Substitutions in a minibinder against collagen XX

The target was a fibronectin type-III domain of the human collagen alpha-1(XX) chain.

Target sequence: PRHLGFSDVSHDAARVFWEGAPRPVRLVRVTYVSSEGGHSGQTEAPGNATSATLGPLSSSTTYTVRVTCLYPGGGSSTLTGRVTTKKA

Starting binder: SNHHNEEEKRKIIDIIIEIIFIFQDILDILQELGEDEDDEEEAEEFENAAQILRAAIRALKRLLRALN

Predicted complex (target, then binder):
């Protein structure tokens, strides 16, 4: 993937979006971990997806988010970004 | 002084987060291997390894909490 971004950020959710890879993708895996250590999670999206919704998240919390594209036959590529949720 | 210590603590937190991501990748592989394995003994070995890794990830999250 390329150019990871965030939108629709609230106190308990965020949307992560990315530009698709220049080759076919089998699956996209989105993993996130809060800097405070209390919360982490993972979600998957179809290989042709360019966004995913993260939630439920803790308010006023910074999450490190990694988007991983998994390719047919093996191999992967990743991007990492950070997002901070709003106050509740 | 305190600002330097806060910067070093931030570096530690970032490294721990990277380790958690690596362990999650390994956990995903172990789960796929266990699901694909027909031999019950080998499938159990993969699940046992996955449980150890889940415990390690929990410990790393506790460490993050302690640093904040």
């Amino acid at each position: 993937p390329r150019h990871l971004g965030f939108s629709d950020v609230s106190h308990d959710a965020a949307r992560v979006f990315w530009e698709g890879a220049p080759r076919p993708v089998r699956l996209v895996r989105v993993t996130y971990v809060s800097s405070e250590g209390g919360h982490s999670g993972q979600t998957e999206a179809p290989g042709n997806a360019t966004s995913a919704t993260l939630g439920p998240l803790s308010s006023s919390t910074t999450y490190t988010v990694r988007v991983t594209c998994l390719y047919p036959g093996g191999g992967s590529s990743t991007l990492t970004g950070r997002v901070t949720t709003k106050k509740a | 002084s305190n600002h330097h210590n806060e910067e070093e603590k931030r570096k530690i937190i970032d490294i721990i987060i990277e380790i958690i991501f690596i362990f999650q990748d390994i956990l995903d592989i172990l789960q796929e291997l266990g699901e694909d394995e027909d031999d019950e003994e080998e499938a159990e070995e993969f699940e046992n390894a996955a449980q150890i890794l889940r415990a390690a990830i929990r410990a790393l999250k506790r460490l993050l909490r302690a640093l904040n």

All structures and binding effects described here were computed, not measured.

1. The first design combined D14S in the binder's first helix with K61R and L64Y in its second. D14 had grazed target R82, K61 had hydrogen-bonded to target S40, and L64 had rested on target G37. The design was predicted to bind worse than the starting binder, which remained the current lead. It could not be placed reliably on the target, so no contacts explained the loss.

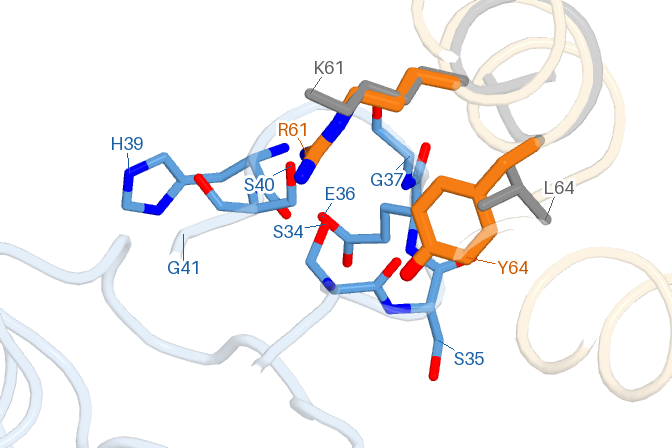
L64Y and K61R are overlaid on the earlier design's pose near target G37 and S40, with old side chains gray, new ones orange and target residues blue. Throughout, dashed lines are the polar contacts of just the one model drawn; the text follows the consensus of the predictions, so the two can differ.

2. F23H, D28N and K61Q came next. F23 had made no lasting contact, D28 had formed a salt bridge with target R29, and K61 had bonded to target S40. Predicted binding was far better, and this design became the current lead. N28 still lay against R29 and hydrogen-bonded to target Q42, while Q61 kept the S40 bond and reached target G37. Target R66 exchanged its salt bridge with binder D25 for one with E18 and lost a hydrogen bond with binder F21. The neutral amides may have fitted these polar sites better, but no substitution was tested alone.

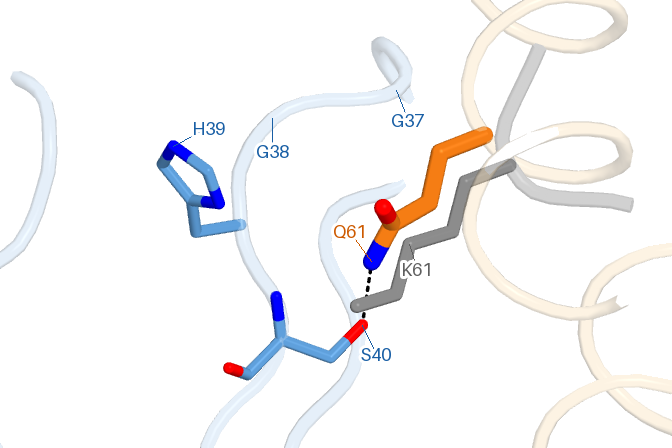
K61Q is shown beside the target loop from G37 to S40.

3. F21L and L64D changed one residue in each helix. F21 had covered target T31, V33, T64 and R66, and L64 had touched target G37. The pair was predicted to bind far worse and was discarded. No dependable model of the complex emerged. Leucine may have covered the target's strands less fully than the ring, and aspartate would have put a charge at a nonpolar contact.

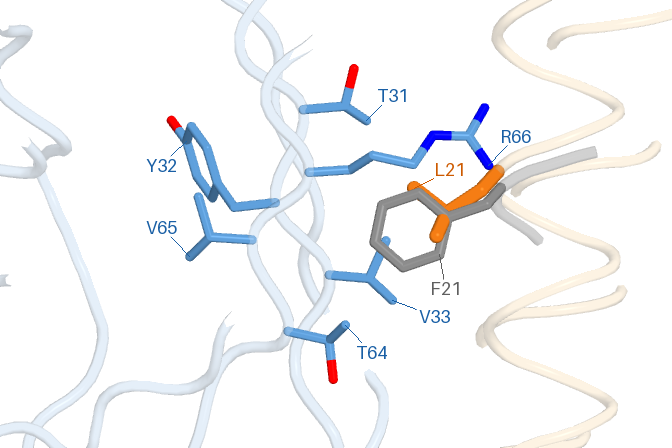
F21L is shown with target T31, V33, T64 and R66.

4. L53I and Q61E both lay in the second helix. L53 had no persistent partner, whereas Q61 had met target G37 and S40. This design was predicted to bind better and took over as the current lead. E61 retained those contacts, added packing against target H39, and hydrogen-bonded to the backbone of S40 as well. A carboxylate can accept bonds from both a hydroxyl and a backbone amide, which probably suited this loop, although I53 may also have contributed.

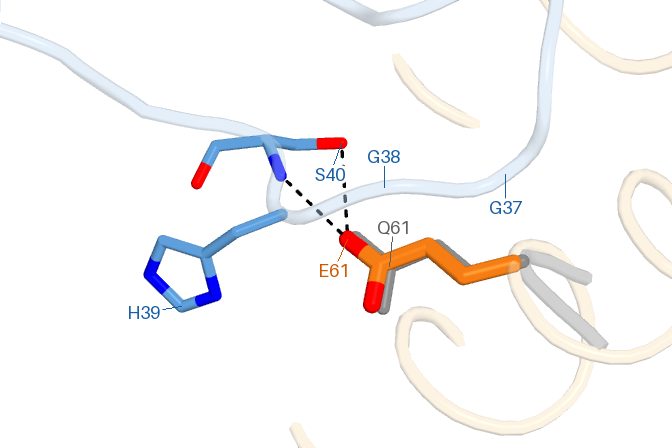
Q61E is shown with target G37, H39 and S40.

5. In the first helix, Q24F was paired with L27I. Q24 had lain against target T31 and Q42, while L27 had made no regular contact. The result was better predicted binding, and both substitutions entered the current lead. F24 kept the glutamine's partners and extended to target S40 and G41. Nearby, binder I13 gained target S35 and binder I17 lost target T64. Glycine leaves its backbone exposed, so a flat ring lying over G41 was a plausible source of the gain, though it was not separated from L27I.

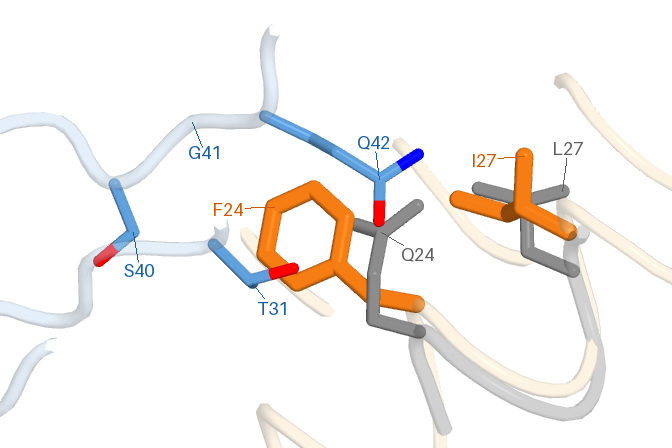
Q24F and L27I are shown with target T31, S40, G41 and Q42.

6. R10L, F24L and R65F were made together. R10 had no stable partner, F24 had spanned target T31 and S40 to Q42, and R65 had hydrogen-bonded to the backbone of target G37. The design was predicted to bind worse and was set aside. L24 reached only T31, F65 merely brushed the target loop, and L10 stayed out of contact. Either the reduced packing or the missing hydrogen bond could have been responsible.

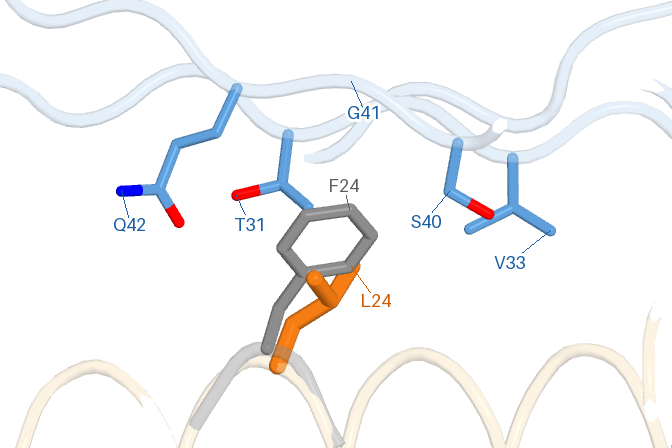
F24L is shown with target T31 and S40 to Q42.

7. I20M replaced a residue resting on target V33, and F24Q removed the ring from the patch around target G41. Predicted binding was worse, so neither was kept. M20 still touched V33, but Q24 held only target T31 and Q42. The loss of S40 and G41 was the likelier cause, although methionine's flexibility may have added a cost.

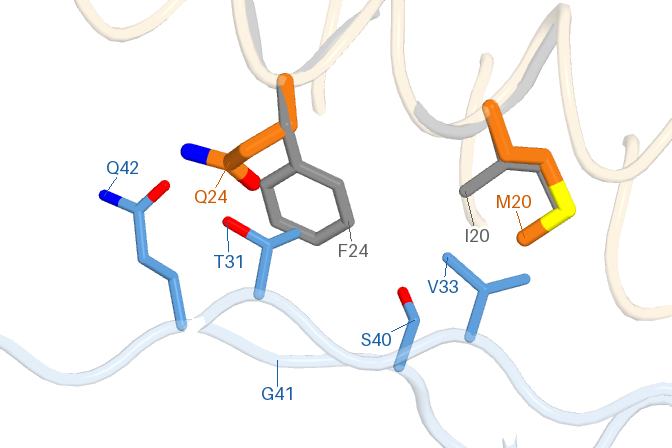
F24Q and I20M are shown with target T31, V33, G41 and Q42.

8. R10F and R65L replaced two arginines, of which only R65 had engaged the target steadily, at G37. This design was predicted to bind worse, leaving the current lead in place. F10 found no partner, and L65 touched G37 without the hydrogen bond. Binder E61 also shifted from target G37 to G38. Leucine has no side-chain donor, which suggested that packing alone did not replace arginine's bond to the loop.

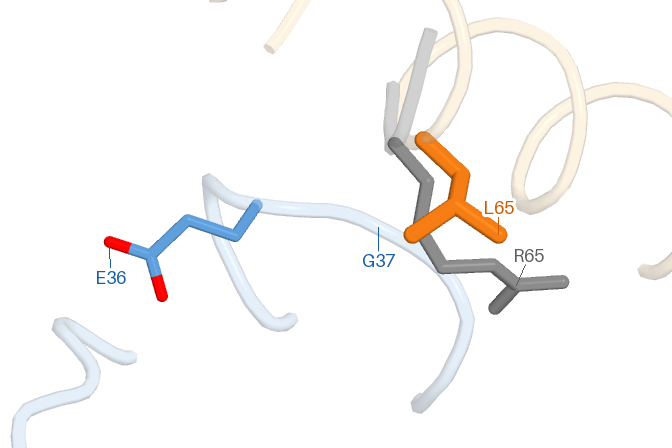
R65L is shown beside target E36 and G37.

9. I17L, F21E and F24L altered one face of the first helix. I17 had touched target V33 and S35, F21 the strands around target T31 and T64, and F24 the patch around target G41. The combination was predicted to bind far worse and was dropped. The binder shifted, with L17 losing S35 and L24 keeping only target G41 and Q42. E21 formed a salt bridge with target R66 but gave up V33 and T64, and binder D14 lost its bridge to target R82. New charge pairing apparently could not repay the lost contacts.

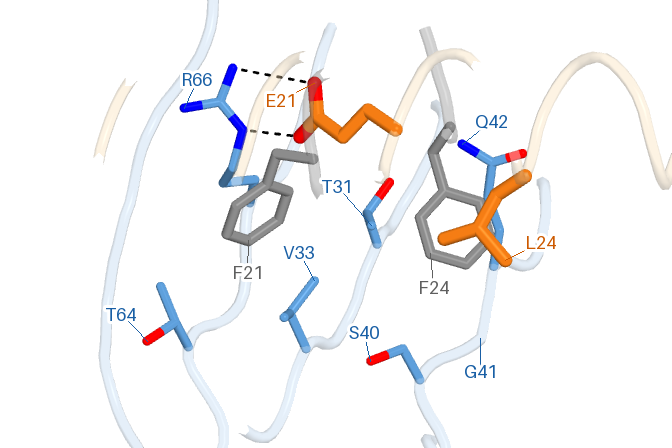
F21E and F24L are shown with target T31, V33, Q42 and R66.

10. I17F enlarged the residue against target V33 and S35, while E61A removed the carboxylate bonded to target S40. Binding was predicted to be far worse, and the current lead stood. The binder's position on the target was uncertain. Crowding by the ring and loss of the loop hydrogen bonds were both reasonable explanations.

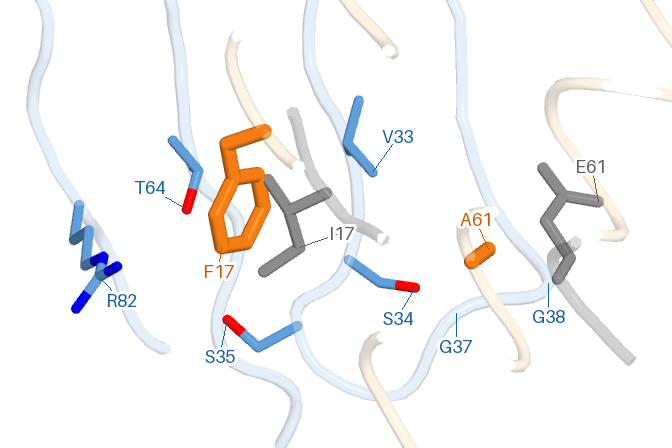
I17F and E61A are shown with target V33, S35, G37 and T64.

11. I17Y and F24T changed the binder residues facing target V33 and S35 and the patch around target G41, respectively. This design, predicted to bind far worse, was not retained. It gave no trustworthy arrangement from which to read contacts. Together with the previous design, it hinted that position 17 lacked room for a ring, although threonine was probably also too short to replace F24.

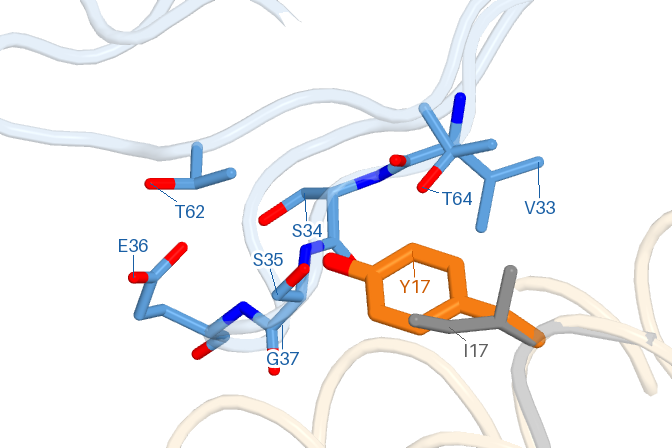
I17Y is overlaid on the earlier design's pose near target V33, S35 and T64.

12. I19L accompanied F24Q. I19 had made no sustained contact, while F24 had covered target T31 and S40 to Q42. The design was predicted to bind worse and was discarded. Q24 again failed to reach S40 and G41, and L19 remained unengaged. Because the accompanying substitution was conservative and outside the interface, this strengthened the case for the ring at position 24.

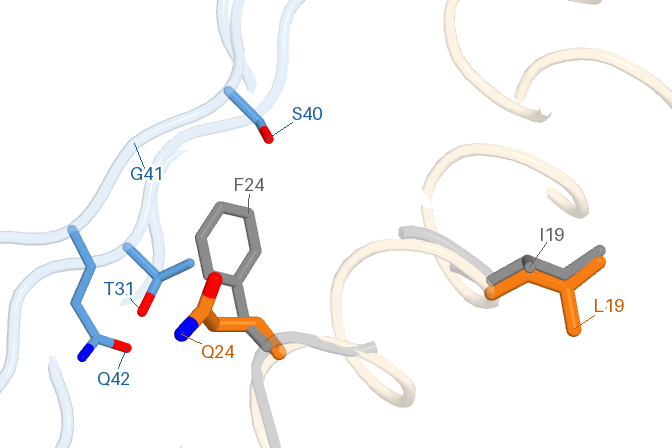
F24Q and I19L are shown with target T31, S40, G41 and Q42.

13. F21Q and F24L replaced both interface rings, which had shared target T31 and extended toward target T64 and G41, respectively. Far worse predicted binding kept the pair out of the current lead. Q21 touched only target V33 and R66, and L24 only T31. The smaller side chains probably broke up a continuous nonpolar surface across the target's strands.

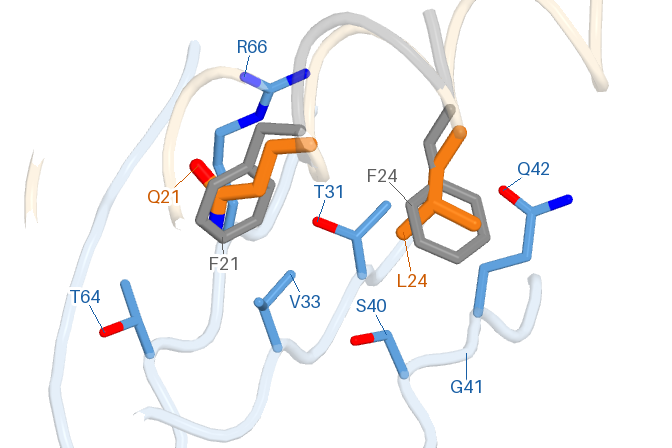
F21Q and F24L are shown with target T31, V33, G41 and R66.

14. E61M and N68H changed residues that had hydrogen-bonded to the target loop, E61 at S40 and the binder's terminal N68 at the backbone of S35. The design was predicted to bind worse and was not carried forward. M61 packed broadly against target V33 and G37 to S40, and H68 touched target E36, but neither kept the hydrogen bonds. Wider contact seemed a poor exchange for polar bonds along this loop.

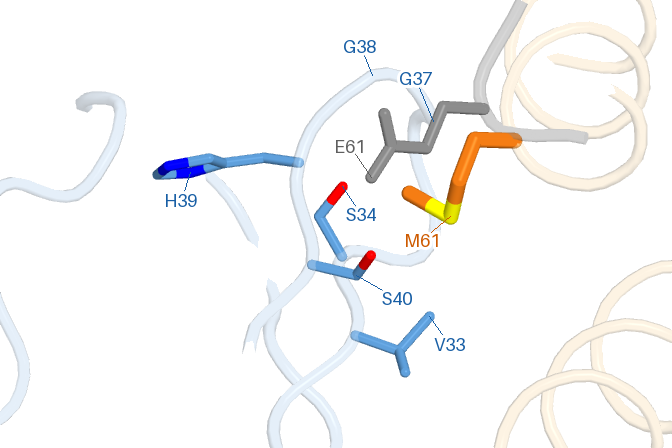
E61M is shown with target V33 and G37 to S40.

15. D14G and F21Y followed. D14 had formed a salt bridge with target R82, and F21 had lain on target T31, V33, T64 and R66. The prediction was for far worse binding, and both were dropped. G14 had no lasting contact, while Y21 hydrogen-bonded to the backbone of T64 instead of packing against that residue. The lost bridge, glycine's tendency to destabilize helices and the cost of burying a hydroxyl could each have mattered.

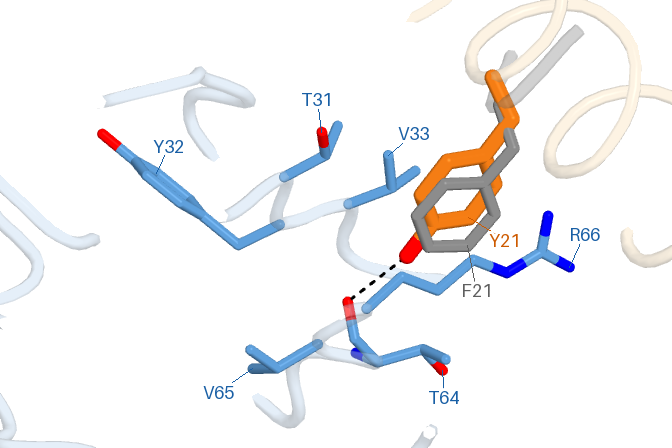
F21Y is shown with target T31, V33, T64 and R66.

16. L64M and N68K lay at the binder's C-terminal end, where L64 had touched target G37 and N68 had met target S35 and E36. Predicted binding was essentially unchanged, and the current lead was retained. M64 added contact with S35, which binder I13 lost, and K68 traded the S35 hydrogen bond for a salt bridge with E36. The gains and losses appeared to balance.

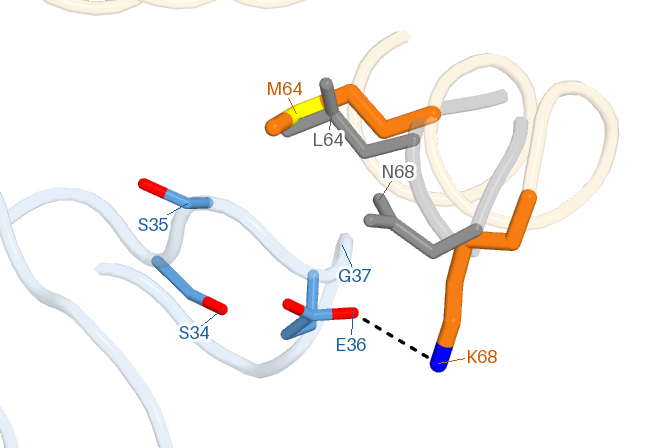
L64M and N68K are shown with target S35, E36 and G37.

17. F24Q, N28D and I53L restored three starting residues. F24 had covered the patch around target G41, N28 had met target R29 and Q42, and I53 had no regular partner. The design was predicted to bind worse and was set aside. D28 kept the asparagine's contacts and L53 remained unengaged, so Q24's loss of target S40 and G41 offered the simplest explanation.

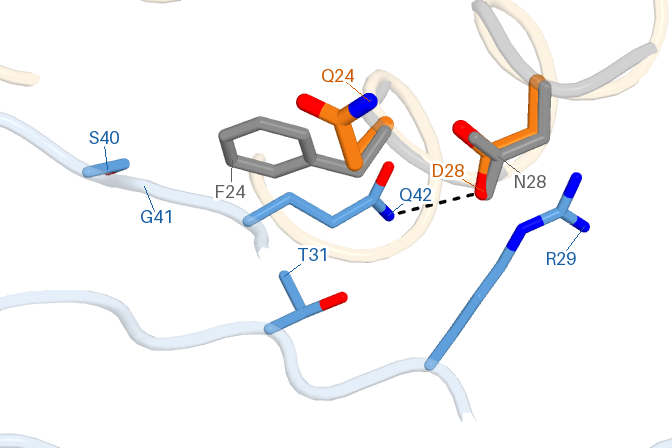
F24Q and N28D are shown with target R29, T31, G41 and Q42.

18. E61H and R65K replaced the residues hydrogen-bonded to target S40 and G37, respectively. Binding was predicted to be worse, and neither was adopted. H61 still bonded to S40 but moved its backbone hydrogen bond to target G38, while K65 touched G37 without bonding. Lysine preserved the positive charge, so arginine's reach and geometry may have mattered, though the histidine could equally have caused the loss.

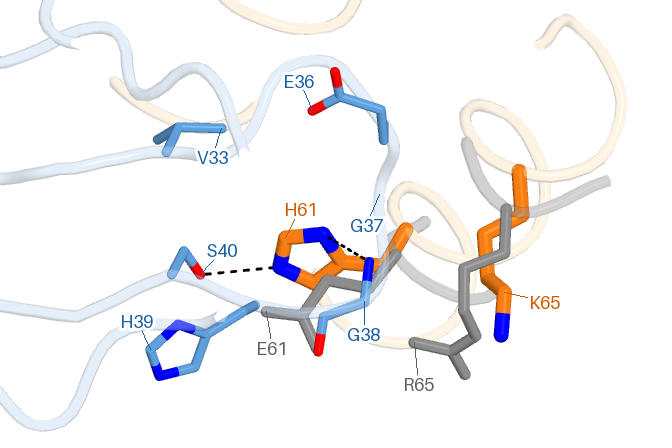
E61H and R65K are shown along the target loop from E36 to S40.

19. N28D was combined with L64V. N28 had rested on target R29 and bonded to target Q42, and L64 had touched target G37. This design was predicted to bind worse than the current lead and was discarded. D28 gained a salt bridge with R29 but lost the Q42 bond, and V64 touched target E36 as well as G37. The new bridge was evidently not enough, and valine's low helix propensity may have been a liability.

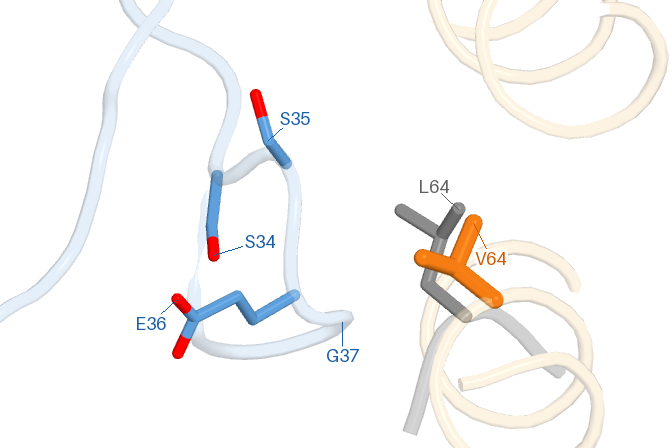
L64V is shown with target S35, E36 and G37.

Design 5 was the best overall and was predicted to bind far better than the starting binder, with a confidently modelled interface. It carried F23H, Q24F, L27I, D28N, L53I and K61E.

Final binder: SNHHNEEEKRKIIDIIIEIIFIHFDIINILQELGEDEDDEEEAEEFENAAQIIRAAIRALERLLRALN

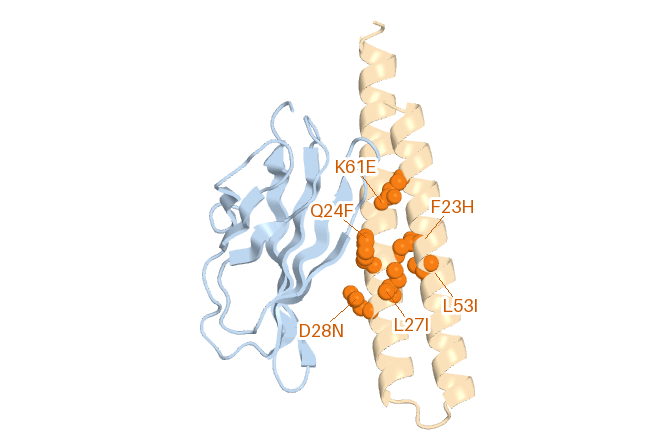
The final complex is shown with the target pale blue, the binder pale orange and the side chains that differ from the start as orange spheres.

The predictions favored a binder that laid nonpolar side chains across the target's strands and offered hydrogen bonds to the adjoining loop. On the first helix, this meant phenylalanine at position 21, over target T31, V33, T64 and R66, and at position 24, reaching target S40 and G41. Isoleucines at 17 and 20 covered target V33. At the edges, binder D14 and E18 paired with target R82 and R66, and binder N28 bonded to target Q42.

Along the target loop, the favored binder residues were glutamate at 61 for S40, arginine at 65 for the G37 backbone, and leucine at 64 for packing. Methionine at 64 was tolerated together with lysine at 68. The predictions argued against smaller or more polar residues at 21 and 24, rings at 17, and giving up the hydrogen bonds at 61 and 65 for extra packing. Because every design changed several residues, these preferences were inferred from combinations, with the most consistent support for the two phenylalanines.